Notebook: a nanobody against a Rap1a immunity protein domain-containing protein

The target is a Rap1a immunity protein domain-containing protein from Alphaproteobacteria, and the sequence may be one domain of it: MKNLIIGTLLLCITIISKPSYSQGNPEDQYRQMGGVVGLTELCFETKELETALFQQVGNVFYTSPEMGRVMFELLYVYFDSYEVAKSKKVIWNGTLQAYNTNIFDCSEENKTVIKSFEQQLIAGLK
The binder is a nanobody of 114 residues, and this is its starting sequence and the first baseline: QVQLVESGGGLVQAGGSLRLSCAASGSLSRVLAMGWYRQAPGKQRELVAAIFKKGNLIYADSVKGRFTLSRDNAKNTVYLQMNSLKPEDTAVYYCNVRKNGEYWGQGTQVTVSS

Here is the predicted structure of the unmutated complex.
């Protein structure tokens, strides 16, 4: 498969998610989630990832007030990335520490890719 | 820069309902979240419910299904509908706004008698 958008995007996300999340920059994780939610909303009406995220946010605030304060800081990053995704149709790449240059559209290929990212991120929420 | 005024507290029997209101005024253009905390005597202030700028809601587990947080953006007001009240809900309830920092209301007493 030569330079397929699906293959490249899935590989980048899988590689970035796997090494990054195991060694973990939480700001990159929240920036990625905001981007995925923003891009998903361009093509779909579902809110699965955002719903799962905010259930976890509620659990953290209930369990630990100190972690709740940290969570608010991460949510600024999440909402900022969401707005970038909605307006500019790009998503954060943690390996490059930059937004990607490819403009997202709602082609069937890209819809399949963004749903796969969404499900991977949902599965990673604890 | 932000002022918060709570109302709607009071004394109610267990199983009853109350509706709290929090009206915000001042510069509100970058609010991340609005919500309610409560503090019982001798306890730390704890989150009850919050609504985020996209309308996302969180609730403490102890109030989920009994309390409903809502927002009227035109009036910059949040409401906490408290149903099926229990004596353990007795506390001072504080409105909270998160923006660049935190802003708090004066608190309104809710007392639930058995």
């Amino acid at each position: 498969m030569k330079n397929l958008i699906i293959g490249t995007l899935l590989l980048c996300i899988t590689i970035i998610s796997k090494p990054s999340y195991s060694q973990g920059n939480p700001e990159d994780q929240y920036r990625q989630m905001g981007g995925v939610v923003g891009l998903t909303e361009l093509c779909f009406e579902t809110k699965e990832l955002e719903t799962a995220l905010f259930q976890q946010v509620g659990n953290v605030f209930y369990t630990s007030p100190e972690m709740g304060r940290v969570m608010f800081e991460l949510l600024y990053v999440y909402f900022d990335s969401y707005e970038v995704a909605k307006s500019k149709k790009v998503i954060w790449n943690g390996t490059l520490q930059a937004y990607n240059t490819n403009i997202f559209d709602c082609s069937e290929e890209n819809k399949t890719v963004i749903k796969s990212f969404e499900q991977q991120l949902i599965a990673g929420l604890k | 820069q932000v002022q918060l005024v709570e109302s709607g507290g009071g004394l109610v029997q267990a199983g009853g309902s109350l509706r709290l209101s929090c009206a915000a005024s001042g510069s509100l253009s970058r609010v991340l979240a609005m919500g309610w905390y409560r503090q019982a005597p001798g306890k730390q202030r704890e989150l009850v419910a919050a609504i985020f700028k996209k309308g996302n809601l969180i609730y403490a587990d102890s109030v989920k299904g009994r309390f409903t947080l809502s927002r009227d953006n035109a009036k910059n007001t949040v409401y906490l509908q408290m149903n099926s009240l229990k004596p353990e809900d007795t506390a001072v309830y504080y409105c909270n706004v998160r923006k660049n920092g935190e802003y708090w209301g004066q608190g309104t007493q809710v007392t639930v008698s058995s």

Everything here about structure and binding is computed, not measured. Binder residues are numbered sequentially along the chain shown.

The site is a largely helical face of the target. Its greasy part is built from Phe54, Val57, Phe61, Phe72, Leu75, Tyr76 and Phe79, and an acidic edge carries Glu41 and Glu50, with Tyr82 nearby. In the starting model, the binder's first loop puts Leu32 against Phe72, Tyr76 and Phe79. The second loop supplies Phe52, Lys54, Asn56 and Ile58. The third loop touches Phe72 through Arg98 and reaches Tyr76 through the backbone of Lys99. Framework residues Leu47 and Asp61 sit at the rim, against the target's Phe61 and Tyr62.

Round 1 swaps a second-loop aromatic for a small aliphatic, F52V. Introduced into the binder, it gives a predicted affinity that is conserved, so the baseline stays as it is. Phe52 lies against the target's Phe54, Phe72, Leu75 and Phe79. Val52 keeps only Phe54 and Phe79, and the binder's Ile58 loses its touch on Phe61. Valine is smaller but still greasy, which may be why the site tolerates it.

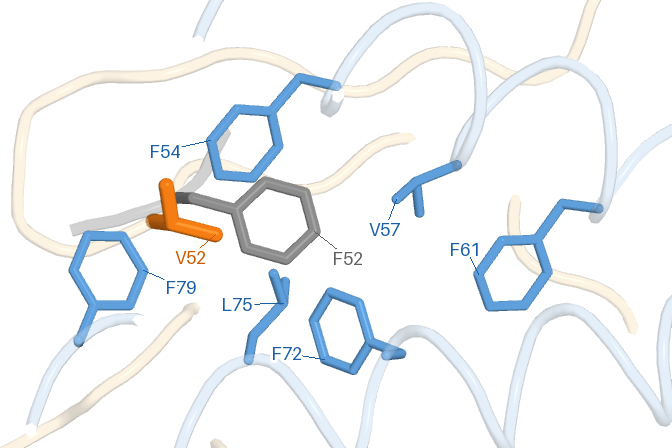
Close-up of F52V, old side chain gray, new one orange and target residues blue, with Phe54, Val57, Phe61, Phe72, Leu75 and Phe79 drawn. Dashes in these pictures mark polar contacts in a single prediction; some don't hold up in repeat predictions, and the text doesn't count them.

Round 2 pairs two swaps, F52L in the second loop and K99Y in the third. Flag on the pair: possible affinity loss, by prediction, and the baseline is unchanged. Phe52 fills the same greasy patch as before, while the backbone of Lys99 hydrogen-bonds to the target's Tyr76. The model settles on no reliable placement for the new pair, so there are no new contacts to compare. Nor can the loss be assigned to either swap.

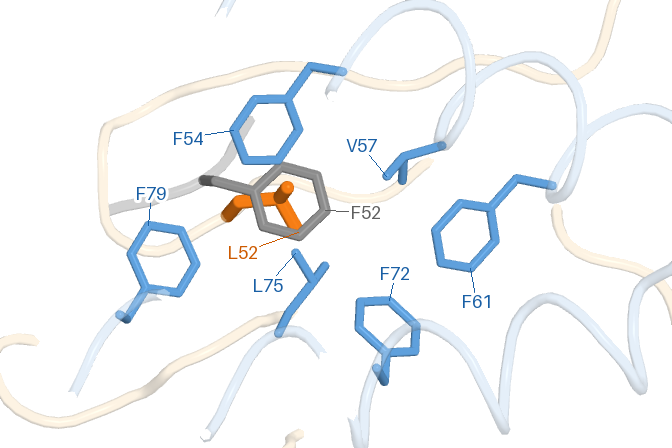
Close-up of F52L, with target residues Phe54, Val57, Phe61, Phe72, Leu75 and Phe79 drawn.

Round 3 is K54V, at the second-loop position facing the acidic edge. Put simply, this swap is predicted to make the binder stick to the target less tightly, and the baseline holds. Lys54 forms salt bridges with the target's Glu41 and Glu50 and also lies along Phe79 and Tyr82. Valine has no charge to offer the two glutamates, a likely reason for the drop, though the variant's own pose is too uncertain to read.

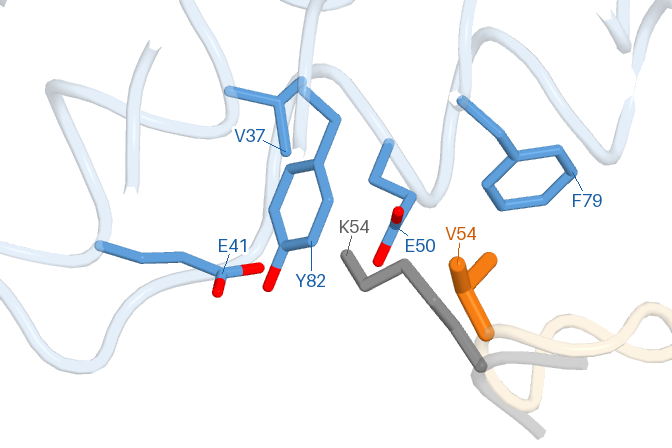
Close-up of K54V, the variant laid onto the earlier design's pose, with target residues Val37, Glu41, Glu50, Phe79 and Tyr82 drawn.

Round 4 returns to that position with K54R. Introduced into the binder, it gives a predicted affinity that is improved, and Arg54 joins the baseline. The arginine keeps everything the lysine has: salt bridges with Glu41 and Glu50, and contact with Glu50, Phe79 and Tyr82. It adds a hydrogen bond to Tyr82. Arginine can carry its positive charge and hydrogen-bond in several directions at once, which plausibly suits a spot with two acids and a tyrosine.

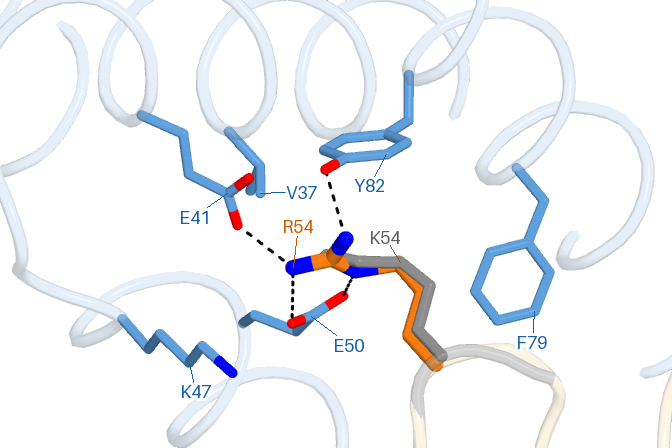
Close-up of K54R, with target residues Val37, Glu41, Lys47, Glu50, Phe79 and Tyr82 drawn.

Round 5 is N56L, two residues further along the second loop. Flag on N56L: possible affinity loss, and a large one by prediction; the baseline stays. Asn56 rests against the target's Phe54, and in the starting model it also hydrogen-bonds to Glu50. Leucine could still meet the phenylalanine, but its side chain cannot hydrogen-bond, which may matter beside a glutamate. No trustworthy pose comes back for the variant, so this remains a guess.

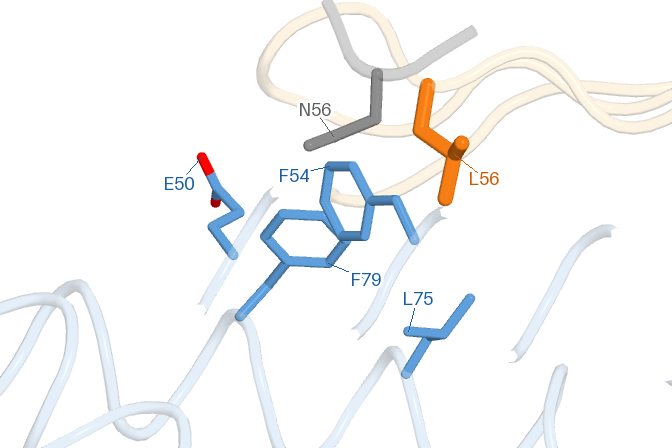
Close-up of N56L, with target residues Glu50, Phe54, Leu75 and Phe79 drawn.

Round 6 moves to the first loop with L32D. Put simply, this swap is predicted to make the binder stick to the target less tightly, and it is not kept. Leu32 sits among the target's Phe72, Tyr76 and Phe79; Asp32 touches only Tyr76. Elsewhere, Lys53 leaves Phe79, Arg54 no longer rests against Glu50, and Ile58 leaves Phe61. Small new contacts appear from Ala50, Ser62 and Arg98, evidently without making up the difference. The likely trouble is a negative charge placed among aromatic rings.

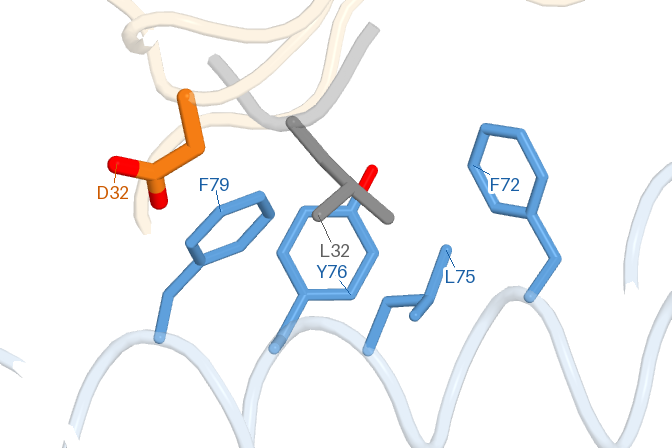
Close-up of L32D, with target residues Phe72, Leu75, Tyr76 and Phe79 drawn.

Round 7 goes back to the second-loop aromatic with F52E. Introduced into the binder, it gives a predicted affinity that is compromised, and Phe52 remains in the baseline. Glu52 touches Phe54 and Phe79 but not Phe72 or Leu75, and Ile58 again loses Phe61, while Asn56 gains contact with Glu50. Val52 kept the same two neighbors and held its ground, so the contact list alone does not separate the two. The charge probably does: glutamate pays a price for sitting in a greasy patch.

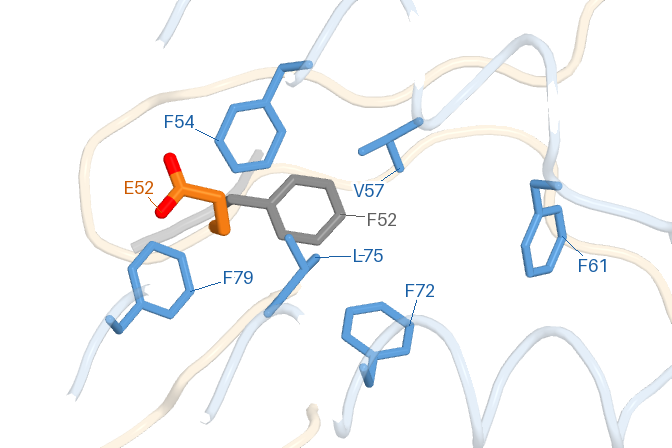
Close-up of F52E, with target residues Phe54, Val57, Phe61, Phe72, Leu75 and Phe79 drawn.

Round 8 pairs R30E in the first loop with N100W in the third. Flag on the pair: possible no-op for affinity, as modelled, and neither swap is carried forward. Residue 30 has no steady contact with the target as arginine or as glutamate. Asn100 only grazes Tyr76, whereas Trp100 hydrogen-bonds to it through its backbone. That extra bond brings no visible predicted gain, and with two swaps made together, a small benefit from one could be hidden by a cost from the other.

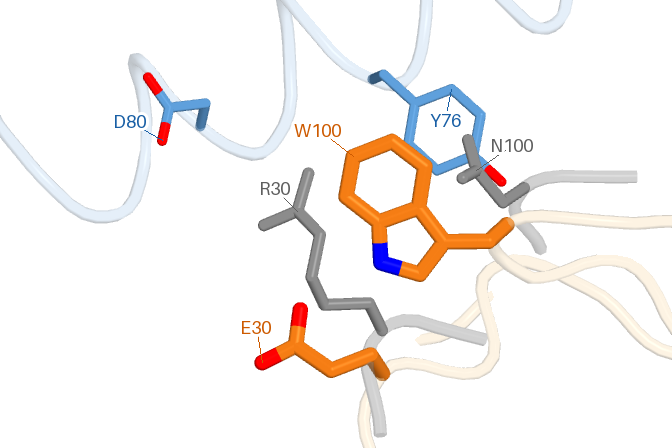
Close-up of N100W and R30E, with target residues Tyr76 and Asp80 drawn.

Round 9 is F52P. Put simply, this swap is predicted to make the binder stick to the target less tightly, and the baseline is unchanged. Pro52 still reaches Phe54 and Phe79 but gives up Phe72 and Leu75, and the binder as a whole sits differently on the target. Proline is greasy enough for the patch, but it stiffens the backbone, and that may not fit the shape this loop needs here.

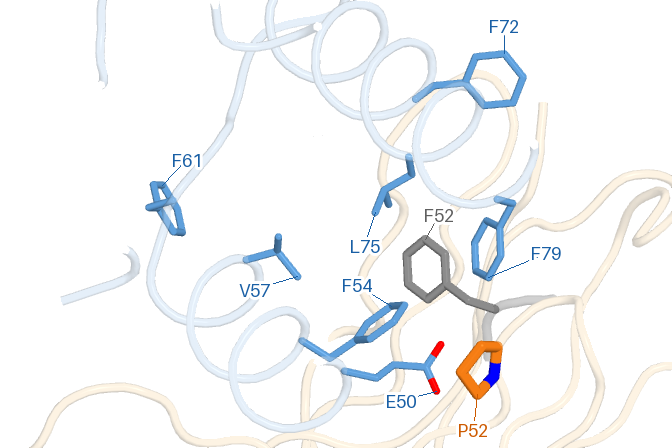
Close-up of F52P, with target residues Glu50, Phe54, Val57, Phe61, Phe72, Leu75 and Phe79 drawn.

Round 10 pairs N56F in the second loop with K99V in the third. Introduced together, they give a predicted affinity that is compromised, and both are set aside. Phe56 touches more of the target than Asn56 does, reaching Glu50 and Thr51 as well as Phe54. Val99, however, merely grazes Tyr76, and the backbone hydrogen bond made at Lys99 is gone. That lost bond may contribute, but the pair does not show which swap does the harm.

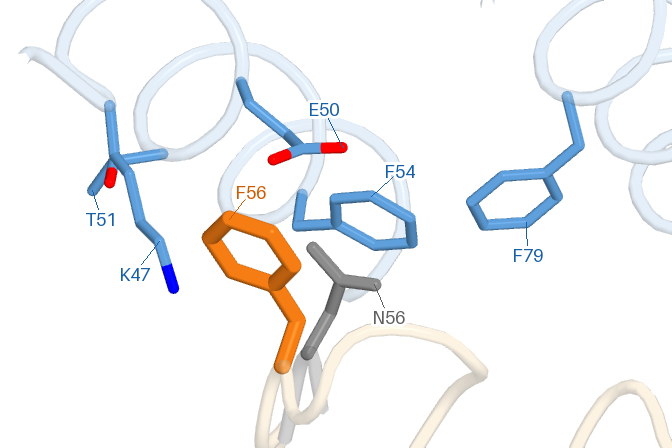
Close-up of N56F, with target residues Lys47, Glu50, Thr51, Phe54 and Phe79 drawn.

Round 11 makes two neighboring swaps in the first loop, L32M and A33I. Flag on the pair: possible affinity loss, again a prediction, and the baseline stays. Met32 keeps Tyr76 and Phe79 but loses Phe72, which Ile33 now covers in place of the slight brush made by Ala33. Lys53 comes away from Phe79, and Arg54 from the side of Glu50. One reading is that the bulkier residue 33 crowds the loop and nudges its neighbors, though the two swaps cannot be told apart.

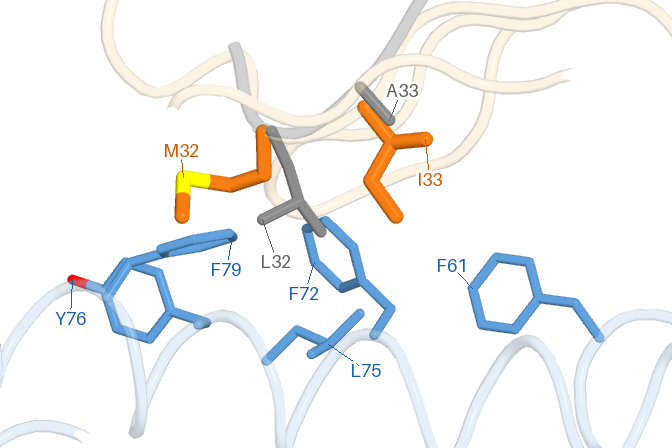
Close-up of L32M and A33I, with target residues Phe61, Phe72, Leu75, Tyr76 and Phe79 drawn.

Round 12 pairs K53P in the second loop with N100G in the third. Put simply, the two together are predicted to make the binder stick to the target much more tightly, and both enter the baseline. Pro53 keeps the contact with Phe79 that Lys53 had. Gly100 gains a backbone hydrogen bond to Tyr76, and so does Arg30 in the first loop. Stiffer proline and more flexible glycine may help the loops settle into place, but the credit belongs to the pair.

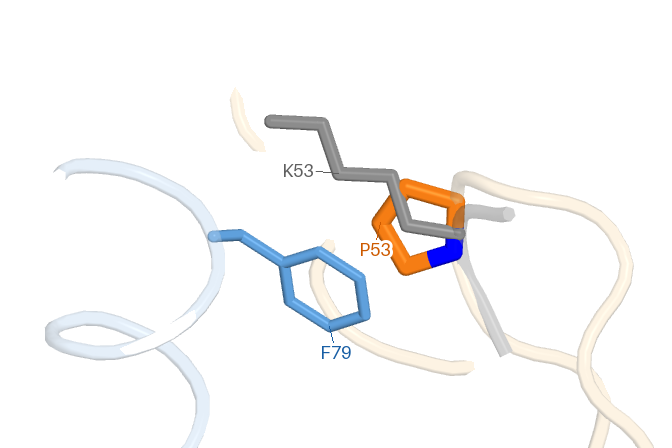
Close-up of K53P, with target residue Phe79 drawn.

Round 13 tests N56V on the new baseline. Introduced into the binder, it gives a predicted affinity that is badly compromised, so Asn56 stays. Here Asn56 hydrogen-bonds to Glu50 and rests against Phe54. Val56 keeps only the phenylalanine, and Arg54 next door loses its salt bridge with Glu41 and its contact with Glu50. The simplest inference is that a polar side chain is needed beside this glutamate, and valine has none.

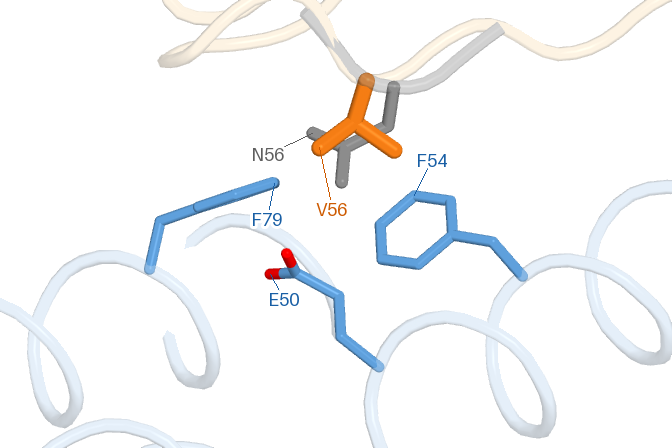
Close-up of N56V, with target residues Glu50, Phe54 and Phe79 drawn.

Round 14 pairs L32I in the first loop with F52S in the second. Flag on the pair: possible affinity loss, predicted to be large, and the baseline is unchanged. Ile32 keeps Tyr76 and Phe79 but loses Phe72 and Leu75. Ser52 keeps only Phe54 of the four residues Phe52 covers. Arg30 also drops its backbone bond to Tyr76. New touches from Ala33, Asn56 and Ile58 do not compensate. Lost greasy surface is a fair explanation, shared between the two swaps.

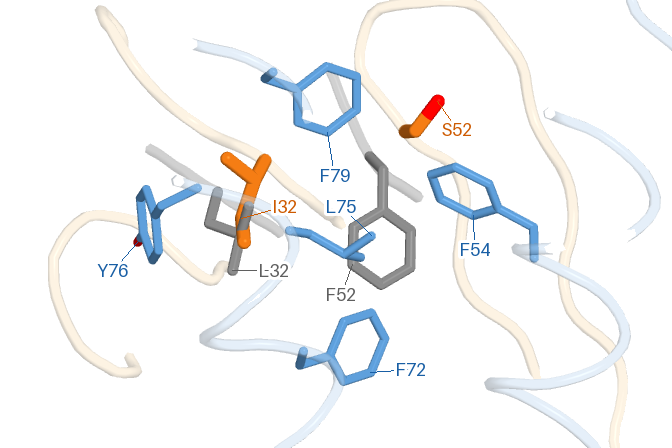
Close-up of L32I and F52S, with target residues Phe54, Phe72, Leu75, Tyr76 and Phe79 drawn.

Round 15 is R98Y in the third loop. Put simply, this swap is predicted to make the binder stick to the target more tightly, and Tyr98 joins the baseline. Arg98 has a salt bridge with the target's Glu73 and lies on Phe72, but it also sits near Arg69, a like charge. Tyr98 trades the salt bridge for a hydrogen bond to Glu73 and touches Arg69, Phe72, Glu73 and Tyr76. An uncharged aromatic probably suits this mixed spot because it avoids the repulsion from Arg69.

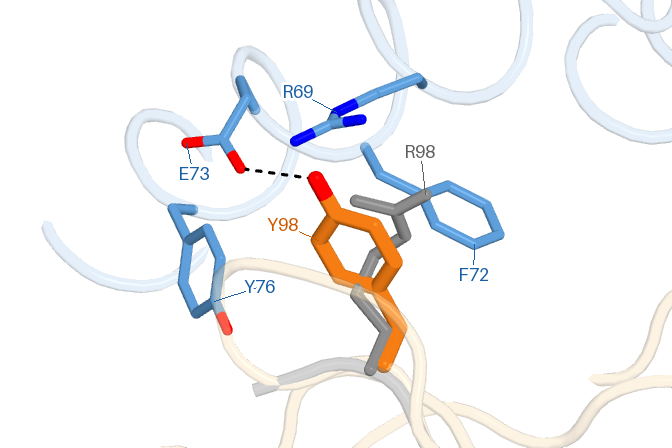
Close-up of R98Y, with target residues Arg69, Phe72, Glu73 and Tyr76 drawn.

Round 16 pairs A33P in the first loop with R54Y in the second. Introduced together, they give a predicted affinity that is badly compromised, and neither is kept. Ala33 rests on Phe72, and Arg54 holds Glu41, Glu50 and Tyr82 despite having Lys47 close by. Tyrosine cannot replace arginine's positive charge between the two glutamates, which may explain part of the fall. The variant has no dependable pose, and the share due to Pro33 is unknown.

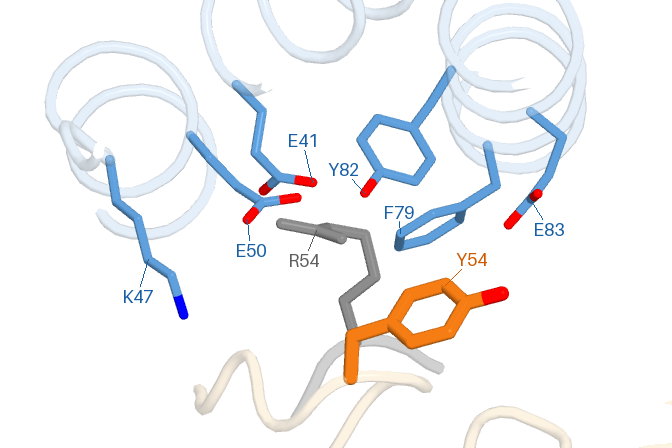
Close-up of R54Y, the variant laid onto the earlier design's pose, with target residues Glu41, Lys47, Glu50, Phe79, Tyr82 and Glu83 drawn.

The best design overall is therefore the round 15 baseline, which carries K53P, K54R, R98Y and N100G and is predicted to bind far better than the start: QVQLVESGGGLVQAGGSLRLSCAASGSLSRVLAMGWYRQAPGKQRELVAAIFPRGNLIYADSVKGRFTLSRDNAKNTVYLQMNSLKPEDTAVYYCNVYKGGEYWGQGTQVTVSS

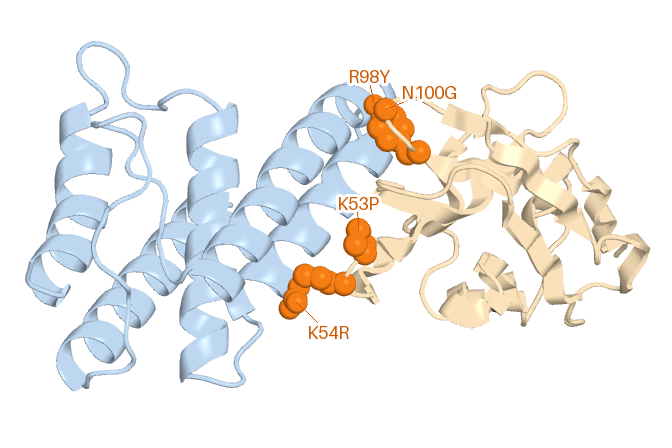
The whole final complex, target pale blue and binder pale orange, with the side chains that differ from the start shown as orange spheres.

What the predictions favor on this target is a greasy center with a positive, polar edge. At the center, position 52 wants a large aromatic. Phenylalanine serves well and valine is tolerated, but glutamate and proline each cost affinity, and leucine and serine appear only in losing pairs. Position 32 wants leucine: aspartate hurts on its own, while methionine and isoleucine lose only in company. Alanine at 33 is best left small, with the caution that isoleucine and proline were both tried alongside other swaps.

At the edge, position 54 wants a long positive side chain to meet Glu41 and Glu50, with arginine ahead of lysine and valine worse. Position 56 wants asparagine; leucine and valine are both heavily penalized, and phenylalanine loses in a pair. Position 98 favors tyrosine over arginine, beside Arg69 and Glu73.

Proline at 53 and glycine at 100 are favored together, their separate shares unknown. Lys99 was replaced only within losing pairs, so it is safest left alone. Leu47, Ile58 and Asp61 also touch the target but were never varied, so nothing here says what else they would accept. Above all, the predictions advise against putting a negative charge in the greasy center or removing the positive one at the acidic edge.